Client: A methionine on the edge of a β-sheet stands out at this site, on N-acetyldiaminobutyrate dehydratase from Rhodobacterales.

Target sequence: MPDTGLSPVTVIDSRFTRKPLPLVRGAGQAFAVLYPENGAEYRTFNVIELTPGDVTRDLSHAEECVYYIESGSGLIRDLSDDAPQDLVEGSMIHIGVGDSYRLEAGDAGMRLIGGCVPVDPALYDLTEEEGSPA

Starting minibinder: GSIIVRRANITEDGRGRWRVVIRSSDGSELRADDLTADQLEALIDAIDEVSPALATLVVIHLSNVLRRLGEASDIADLFLQYALRRARRRRQ

Modelled complex:
């Protein structure tokens, strides 16, 4: 029988293990929940919370990256051709290695959960942007 | 540029039976109907064998579905923990 209690990894309280990620242009925030420093060697989980009108910085990863739209709506913009795709609650985004993109929140904002699989360590070494909008 | 957007619909019929529908922007579809909870877990395991990225999305979506059904805290956390523990064990 498995332990009836949650494992220590399962009870990672986001208040204690959150690592801020400098991904948002606007009033929202992003942070890592499962990342290399707390034991993530393969799957990672980040949260991106965009308030209405927020966008992310321009992003690209050395590993495959996925995001799920937990709430809200918006779009993902492929920066190679400026093409948008609409995102609604329940949308699942699959971003290939080296694809450049930006997430853009709609009128209700947008909350996303996801990350690279396997880990791209460079994401967790990002520093704040030096005042350049997209 | 090969950013793919999928839409998922994972529903439970009130009798413990699940339906999974995932439709991709290229028109392809993953569909499974009338799954018991054990069969749903087995489907997720099968997806994880070939696409850990897609399995990650499916587990997150299912966790969100469970939260909306009022089962959010313990069941959703346990399901997410299970998926994460599997990923870590594969690396060992």
């Amino acid at each position: 029988m498995p332990d009836t209690g949650l494992s220590p990894v399962t009870v990672i309280d986001s208040r204690f293990t959150r690592k801020p990620l400098p991904l948002v242009r606007g009033a929202g925030q992003a942070f890592a929940v499962l990342y290399p420093e707390n034991g993530a060697e393969y799957r990672t989980f980040n949260v991106i919370e965009l308030t209405p009108g927020d966008v992310t910085r321009d992003l690209s990863h050395a590993e495959e990256c996925v995001y799920y739209i937990e709430s809200g709506s918006g779009l993902i913009r492929d920066l190679s051709d400026d093409a948008p795709q609409d995102l609604v609650e329940g949308s699942m985004i699959h971003i290939g290695v080296g694809d450049s993109y930006r997430l853009e929140a709609g009128d209700a904002g947008m909350r996303l959960i996801g990350g690279c699989v396997p880990v791209d360590p460079a994401l967790y070494d990002l520093t704040e942007e030096e005042g350049s909008p997209a | 540029g090969s950013i793919i957007v999928r839409r998922a619909n994972i529903t439970e019929d009130g009798r413990g039976r699940w339906r999974v529908v995932i439709r991709s922007s290229d028109g392809s579809e993953l569909r499974a109907d009338d799954l018991t909870a054990d069969q749903l877990e087995a489907l997720i395991d099968a997806i994880d064998e070939v696409s850990p990225a897609l399995a990650t999305l499916v587990v997150i979506h299912l966790s969100n579905v469970l939260r909306r059904l009022g089962e959010a805290s313990d069941i959703a956390d346990l399901f997410l923990q299970y998926a994460l523990r599997r990923a870590r064990r594969r690396r060992q």

How do they meet?

Consultant: All structures and effects here are computed, not measured, with effects judged from the modelled interface. The binder's first strand pairs with the target's backbone at Met92 and His94. Its second helix covers target Val66, Tyr68 and Met92, and its first forms a salt bridge to target Arg43. Each step makes swaps in the parent sequence, the best binder so far.

Client: What does Ile3Thr + Ala8Met + Ala55Gly do?

Consultant: Predicted affinity decreases sharply. Thr3 still touches target Ile76 but loses isoleucine's packing on Asp78 and Asp99. Met8 meets target Met92 as alanine does, while Gly55 may loosen its helix. No single swap can be blamed.

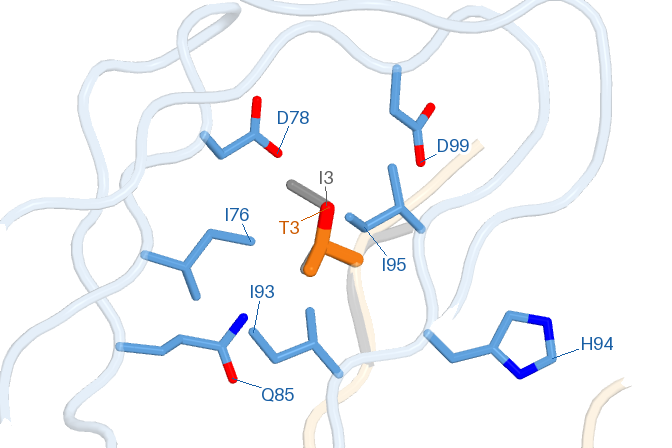
Ile3Thr near target Ile76, Asp78 and Asp99, with the old side chain gray, the new orange and target residues blue. Here and below, any dashes link polar atoms that lie close in one sampled model; the discussion ignores those that don't recur across predictions.

Client: And Asp48Glu + Arg67Glu + Tyr82Phe?

Consultant: Computed binding goes up, making this the parent sequence. Glu48 keeps the salt bridge to target Arg43, and Phe82 adds packing and a backbone hydrogen bond there, where tyrosine has no steady contact. Glu67 gives up a salt bridge to target Glu70 and only brushes the target's N-terminal tail. The credit belongs to the set.

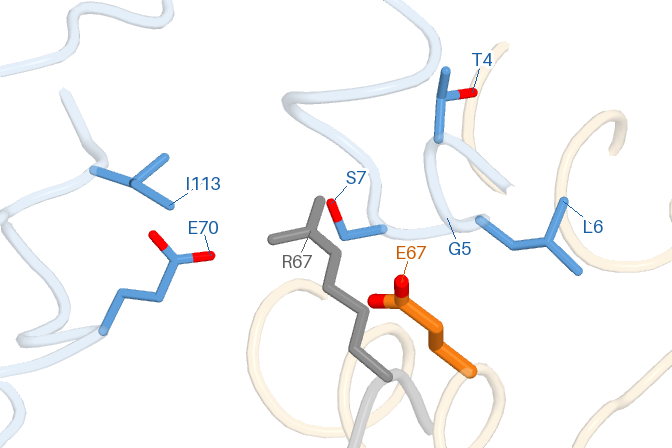
Arg67Glu with target Leu6, Ser7 and Glu70.

Client: What about Arg6Tyr?

Consultant: It is predicted to be very damaging. Tyr6 keeps the backbone pairing with target Met92 and adds packing on it, but binder His61 loses that methionine and binder Thr56 loses target Phe45. The ring may disturb the helix's seating.

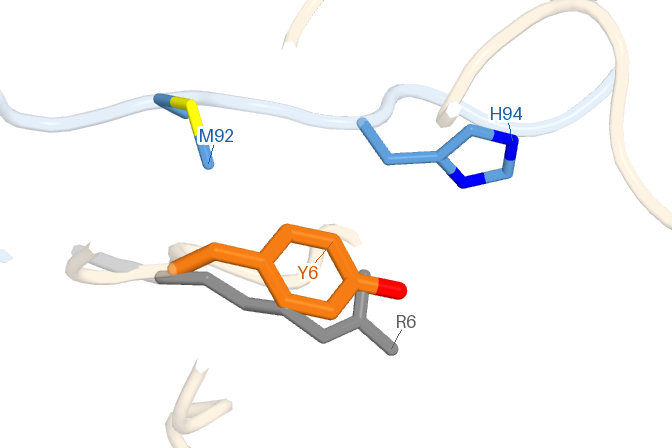
Arg6Tyr beside target Met92 and His94.

Client: And Val5Ile + Arg6Tyr + Ser25Asn?

Consultant: Predicted affinity increases, and all three carry forward. Ile5 keeps target Gln85 and trades Leu87 for Ile93, Tyr6 lies against target Met92 and His94, and Asn25 hydrogen-bonds to Gln85, which serine only grazes. The tyrosine's effect evidently depends on the accompanying swaps.

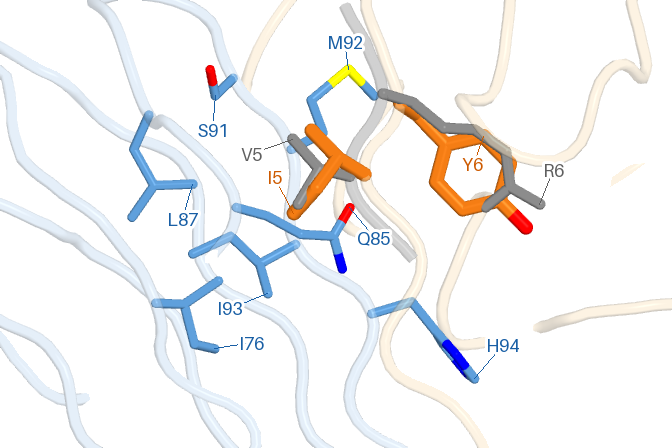
Val5Ile and Arg6Tyr with target Gln85, Met92, Ile93 and His94.

Client: How does Pro52Leu + Ser73Ala + Arg85Pro fare?

Consultant: The predicted effect is strongly negative. Leu52 packs on target Val117 instead of proline's partner, Tyr42. Neither Ala73 nor Pro85 holds a target contact, and removing arginine's like charge near target Arg43 does not rescue the set.

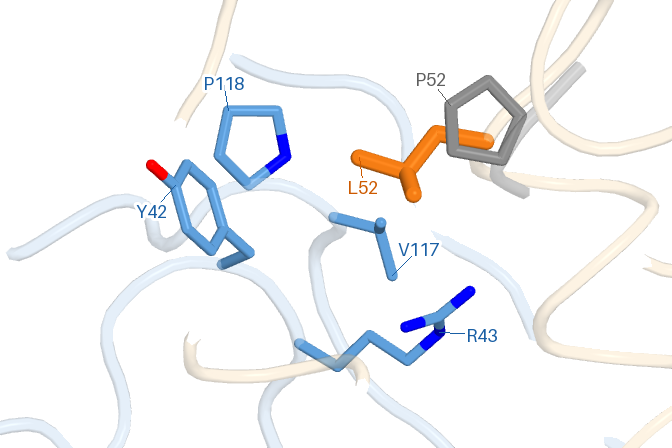
Pro52Leu among target Tyr42, Arg43 and Val117.

Client: What happens with Leu84Asn?

Consultant: It is predicted to be tolerated, with no gain, so the parent sequence stays. Leucine's packing on target Leu34 gives way to light contact with the loop around Glu41, suggesting that this hydrophobic contact is dispensable.

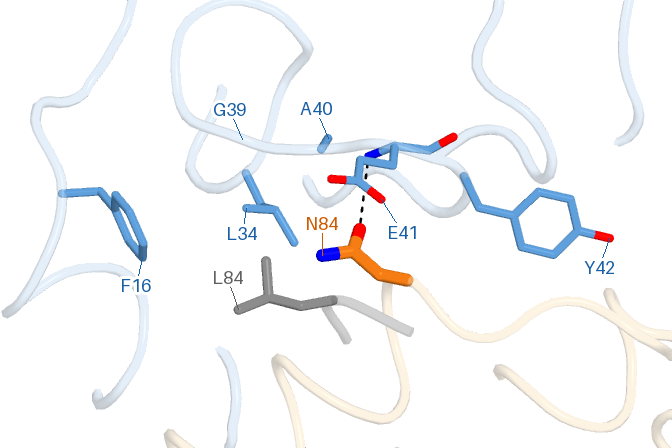
Leu84Asn near target Leu34, Glu41 and Tyr42.

Client: And Ile5Val?

Consultant: Computed binding goes down steeply. Valine returns from target Ile93 to Leu87, the binder shifts, and its Arg7 loses target Gly90. This isolates isoleucine's contribution: alongside binder Tyr6, its extra carbon seems to keep the strand seated.

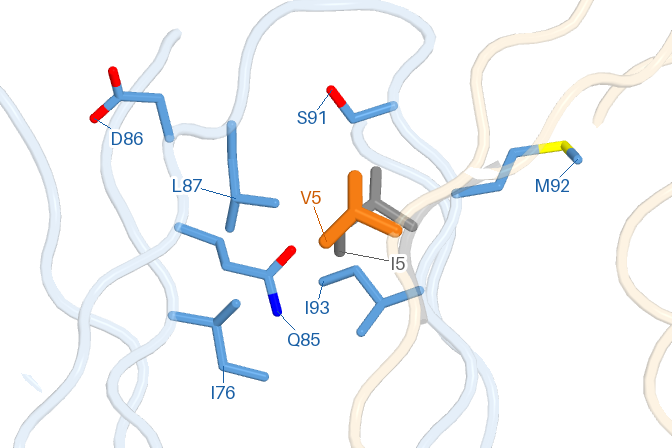
Ile5Val with target Gln85, Leu87 and Ile93.

Client: What about Leu57Gln + Asn64Gly + Leu80Val?

Consultant: Together they are expected to reduce affinity greatly. Gln57 hydrogen-bonds to the backbone of target Ile93 but loses leucine's packing on Tyr67 and Tyr68. Gly64 loses faint contacts, Val80 moves from target Arg15 to Phe16 and Leu34, and the binder shifts. A polar amide on that hydrophobic patch is a plausible cause.

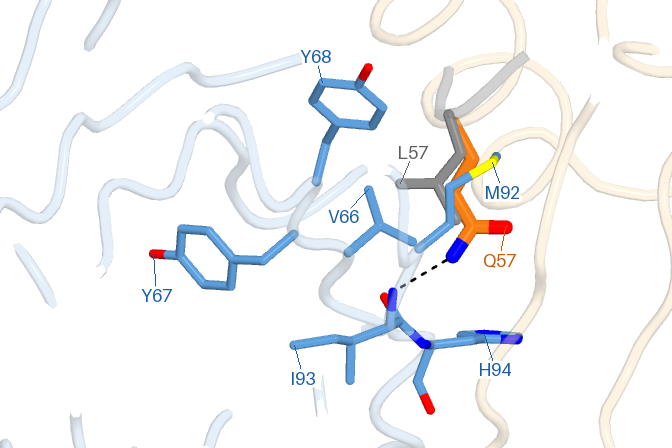
Leu57Gln with target Val66, Tyr68, Met92 and Ile93.

Client: And Ser2Gly + Ser73Arg + Arg86Pro?

Consultant: Predicted affinity holds level, and nothing carries forward. Gly2 keeps the backbone hydrogen bond to target Asp99, and Arg73 finds no steady partner. Pro86 forfeits a salt bridge to target Glu41, at no evident net cost.

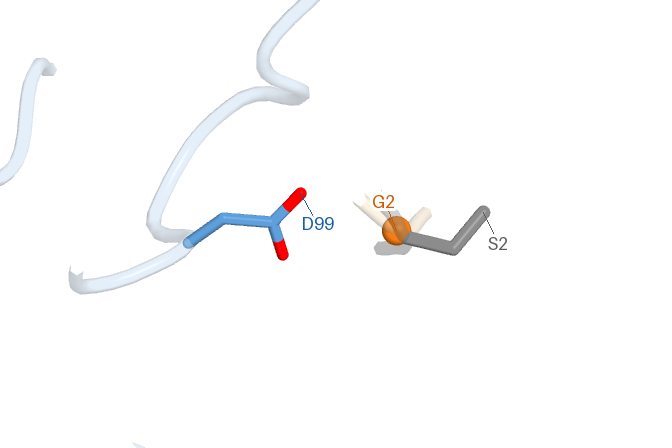
Ser2Gly beside target Asp99.

Client: How about Glu67Arg + Ala72Glu + Ala87Pro?

Consultant: The predicted effect is neutral, leaving the parent sequence in place. Arg67 packs on target Leu6 instead of hydrogen-bonding to its backbone, while Glu72 loses alanine's packing on that leucine. Pro87 meets target Tyr42 as alanine does.

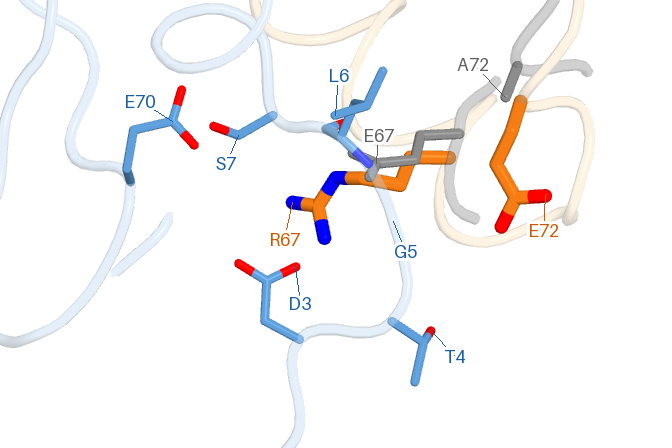
Glu67Arg and Ala72Glu near target Asp3, Gly5 and Leu6.

Client: And Ser2Gly alone?

Consultant: Computed binding is essentially unchanged, so serine stays. The hydrogen bond to target Asp99 uses the backbone, which glycine supplies too.

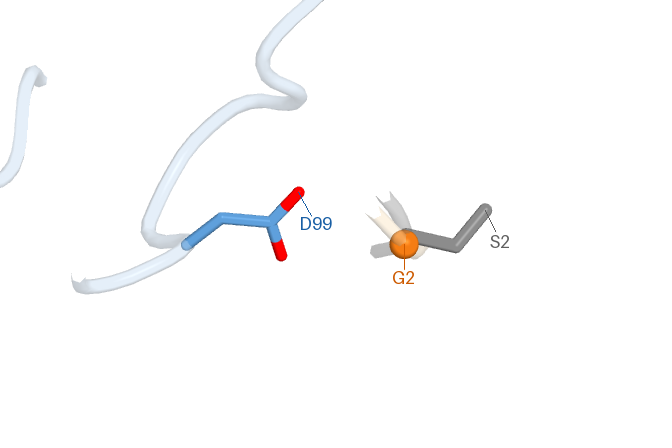
Ser2Gly with target Asp99.

Client: What does Arg7Asp + Phe82Trp + Ala87His do?

Consultant: Predicted affinity decreases greatly, and the binder shifts. Asp7 loses arginine's packing on target Gly90 and Ser91. Trp82 still lies on target Arg43 but without the backbone hydrogen bond, and His87 only skims target Tyr42. Any of these losses could contribute.

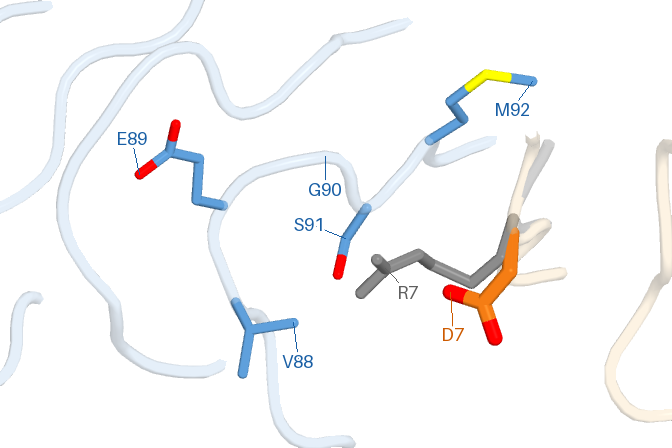
Arg7Asp near target Glu89, Gly90 and Ser91.

Client: And Tyr6Leu + Arg7His + Glu67Lys?

Consultant: This set is expected to reduce affinity. Leu6 keeps target Met92 but loses His94, and His7 keeps target Ser91 but loses Gly90. Lys67 gains a salt bridge to target Glu70, apparently too little to offset the thinner packing.

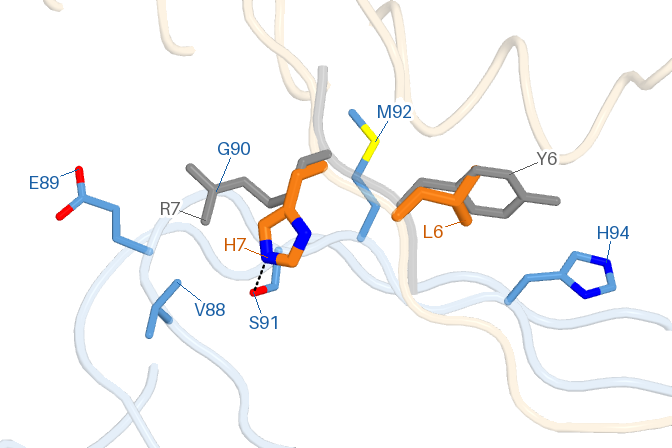
Tyr6Leu and Arg7His along target Gly90, Ser91, Met92 and His94.

Client: What about Ile75Ala?

Consultant: It is predicted to be advantageous and joins the parent sequence. Neither residue steadily touches the target, so direct contacts don't explain it. The helices may settle differently, since binder Pro52 gains a backbone hydrogen bond to target Arg43, and binder Asn64 a hydrogen bond to target Glu70.

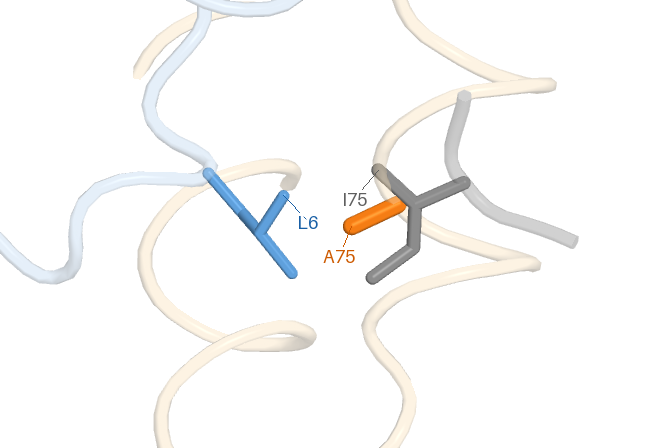
Ile75Ala with target Leu6.

Client: And Arg7Glu?

Consultant: Computed binding goes down. Arginine hydrogen-bonds to the backbone of target Glu89 and lies across Gly90 and Ser91, whereas glutamate merely brushes Met92. Arginine's reach and hydrogen-bond donors probably suit this acidic turn.

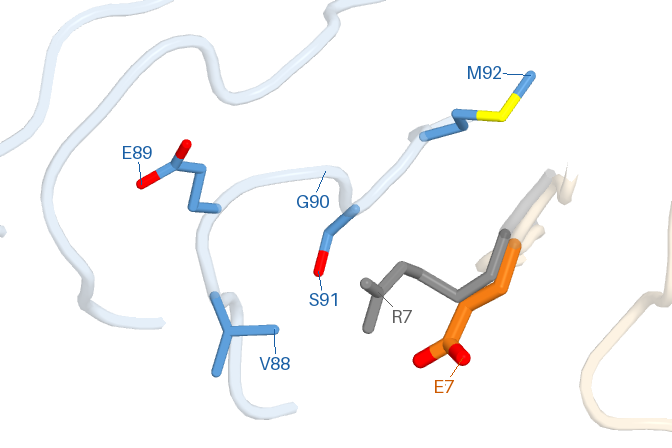
Arg7Glu near target Glu89, Gly90, Ser91 and Met92.

Client: How does Glu48Trp + Leu57Glu + Phe79Tyr fare?

Consultant: The predicted effect is severely negative. The complex cannot be modelled with confidence, so new contacts are unknown. The swaps remove the salt-bridge partner of target Arg43, put a charge at the hydrophobic contact with Val66 and Tyr68, and alter the ring facing Phe45.

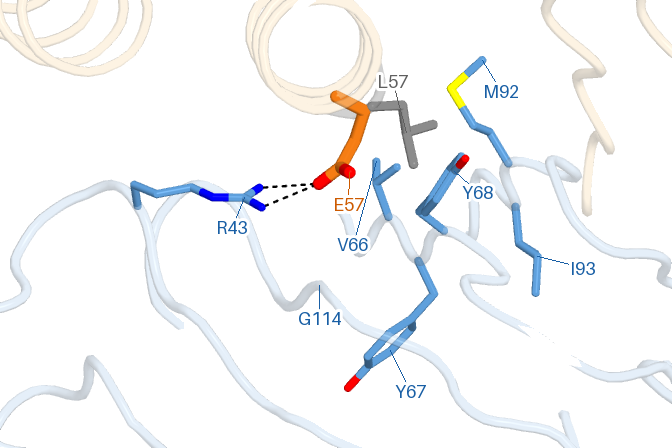
Leu57Glu with target Val66, Tyr68 and Met92.

Client: And Glu67Arg alone?

Consultant: Predicted affinity decreases. Neither side chain has a steady target contact in this background, though binder Asn64 loses its hydrogen bond to target Glu70. The cause is unclear and may be indirect.

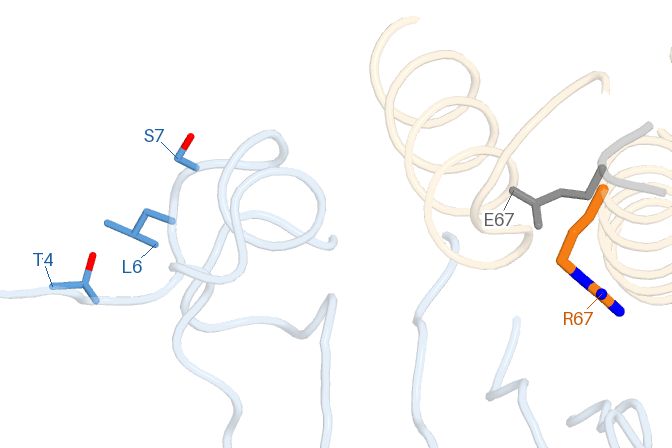
Glu67Arg near target Thr4, Leu6 and Ser7.

Client: What about Leu57Lys?

Consultant: It is predicted to be highly damaging, and no reliable binding arrangement emerges. Leucine packs on target Val66, Tyr67, Tyr68 and Met92, where burying a charge would be costly. The sets containing glutamine or glutamate here fit that reading.

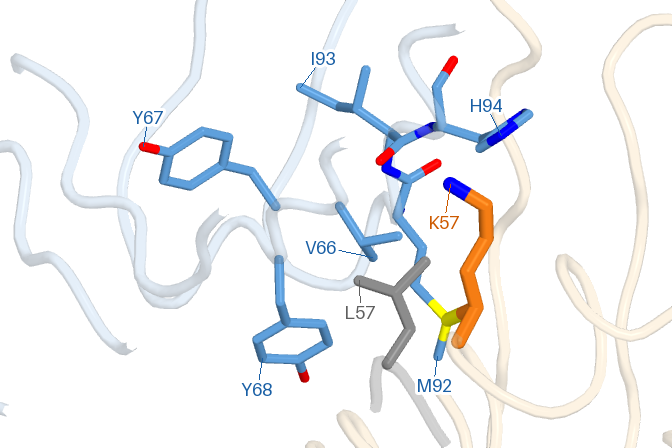
Leu57Lys with target Val66, Tyr67, Tyr68 and Met92.

Client: And Ile4Val + Pro52Ile + Ala72Lys?

Consultant: Computed binding goes down heavily. Val4 keeps the backbone pairing with target His94, and Lys72 finds no steady partner. Ile52 retains target Tyr42 and adds Val117 but loses the backbone hydrogen bond to Arg43, which binder Phe82 also leaves. Proline's compact ring may fit better, though neither replacement appears alone.

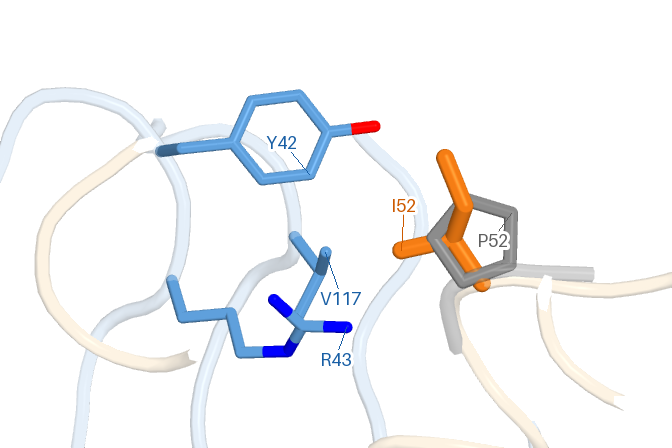
Pro52Ile among target Tyr42, Arg43 and Val117.

Client: Which design comes out best?

Consultant: The one carrying Val5Ile + Arg6Tyr + Ser25Asn + Asp48Glu + Arg67Glu + Ile75Ala + Tyr82Phe. Its predicted binding is far better than the start's, with a confidently modelled interface.

Final sequence: GSIIIYRANITEDGRGRWRVVIRSNDGSELRADDLTADQLEALIDAIEEVSPALATLVVIHLSNVLERLGEASDAADLFLQFALRRARRRRQ

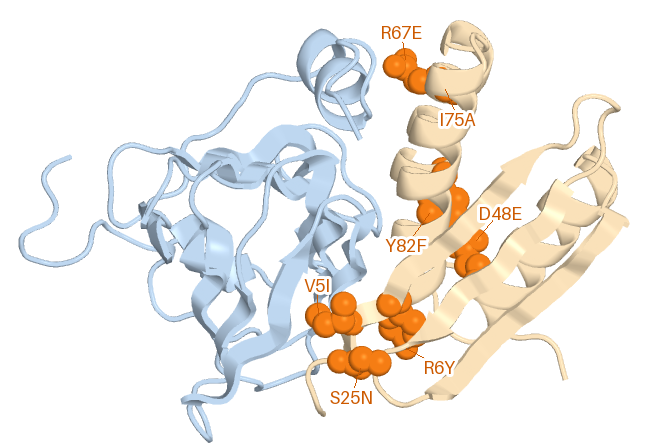
The final complex, target pale blue and binder pale orange, with side chains that differ from the start as orange spheres.

Client: So what does this target want from a binder?

Consultant: The predictions favor a strand paired with target Met92 and His94, carrying isoleucine at position 5 against target Ile93 and arginine at 7 reaching the Glu89 turn. Tyrosine at 6 suits them when Ile5 accompanies it. They also favor hydrophobic Leu57 on the target's Val66, Tyr68 and Met92 patch, and small alanine at 75. Around target Tyr42 and Arg43, the best design places an acid at 48, proline at 52 and phenylalanine at 82, though those positions change only in combinations. Positions 2 and 84 look forgiving.

The predictions argue against charged or polar residues at 57, acids at 7, valine at 5 beside Tyr6, and arginine at 67 in the best design. Larger aliphatic residues at 52 also look risky.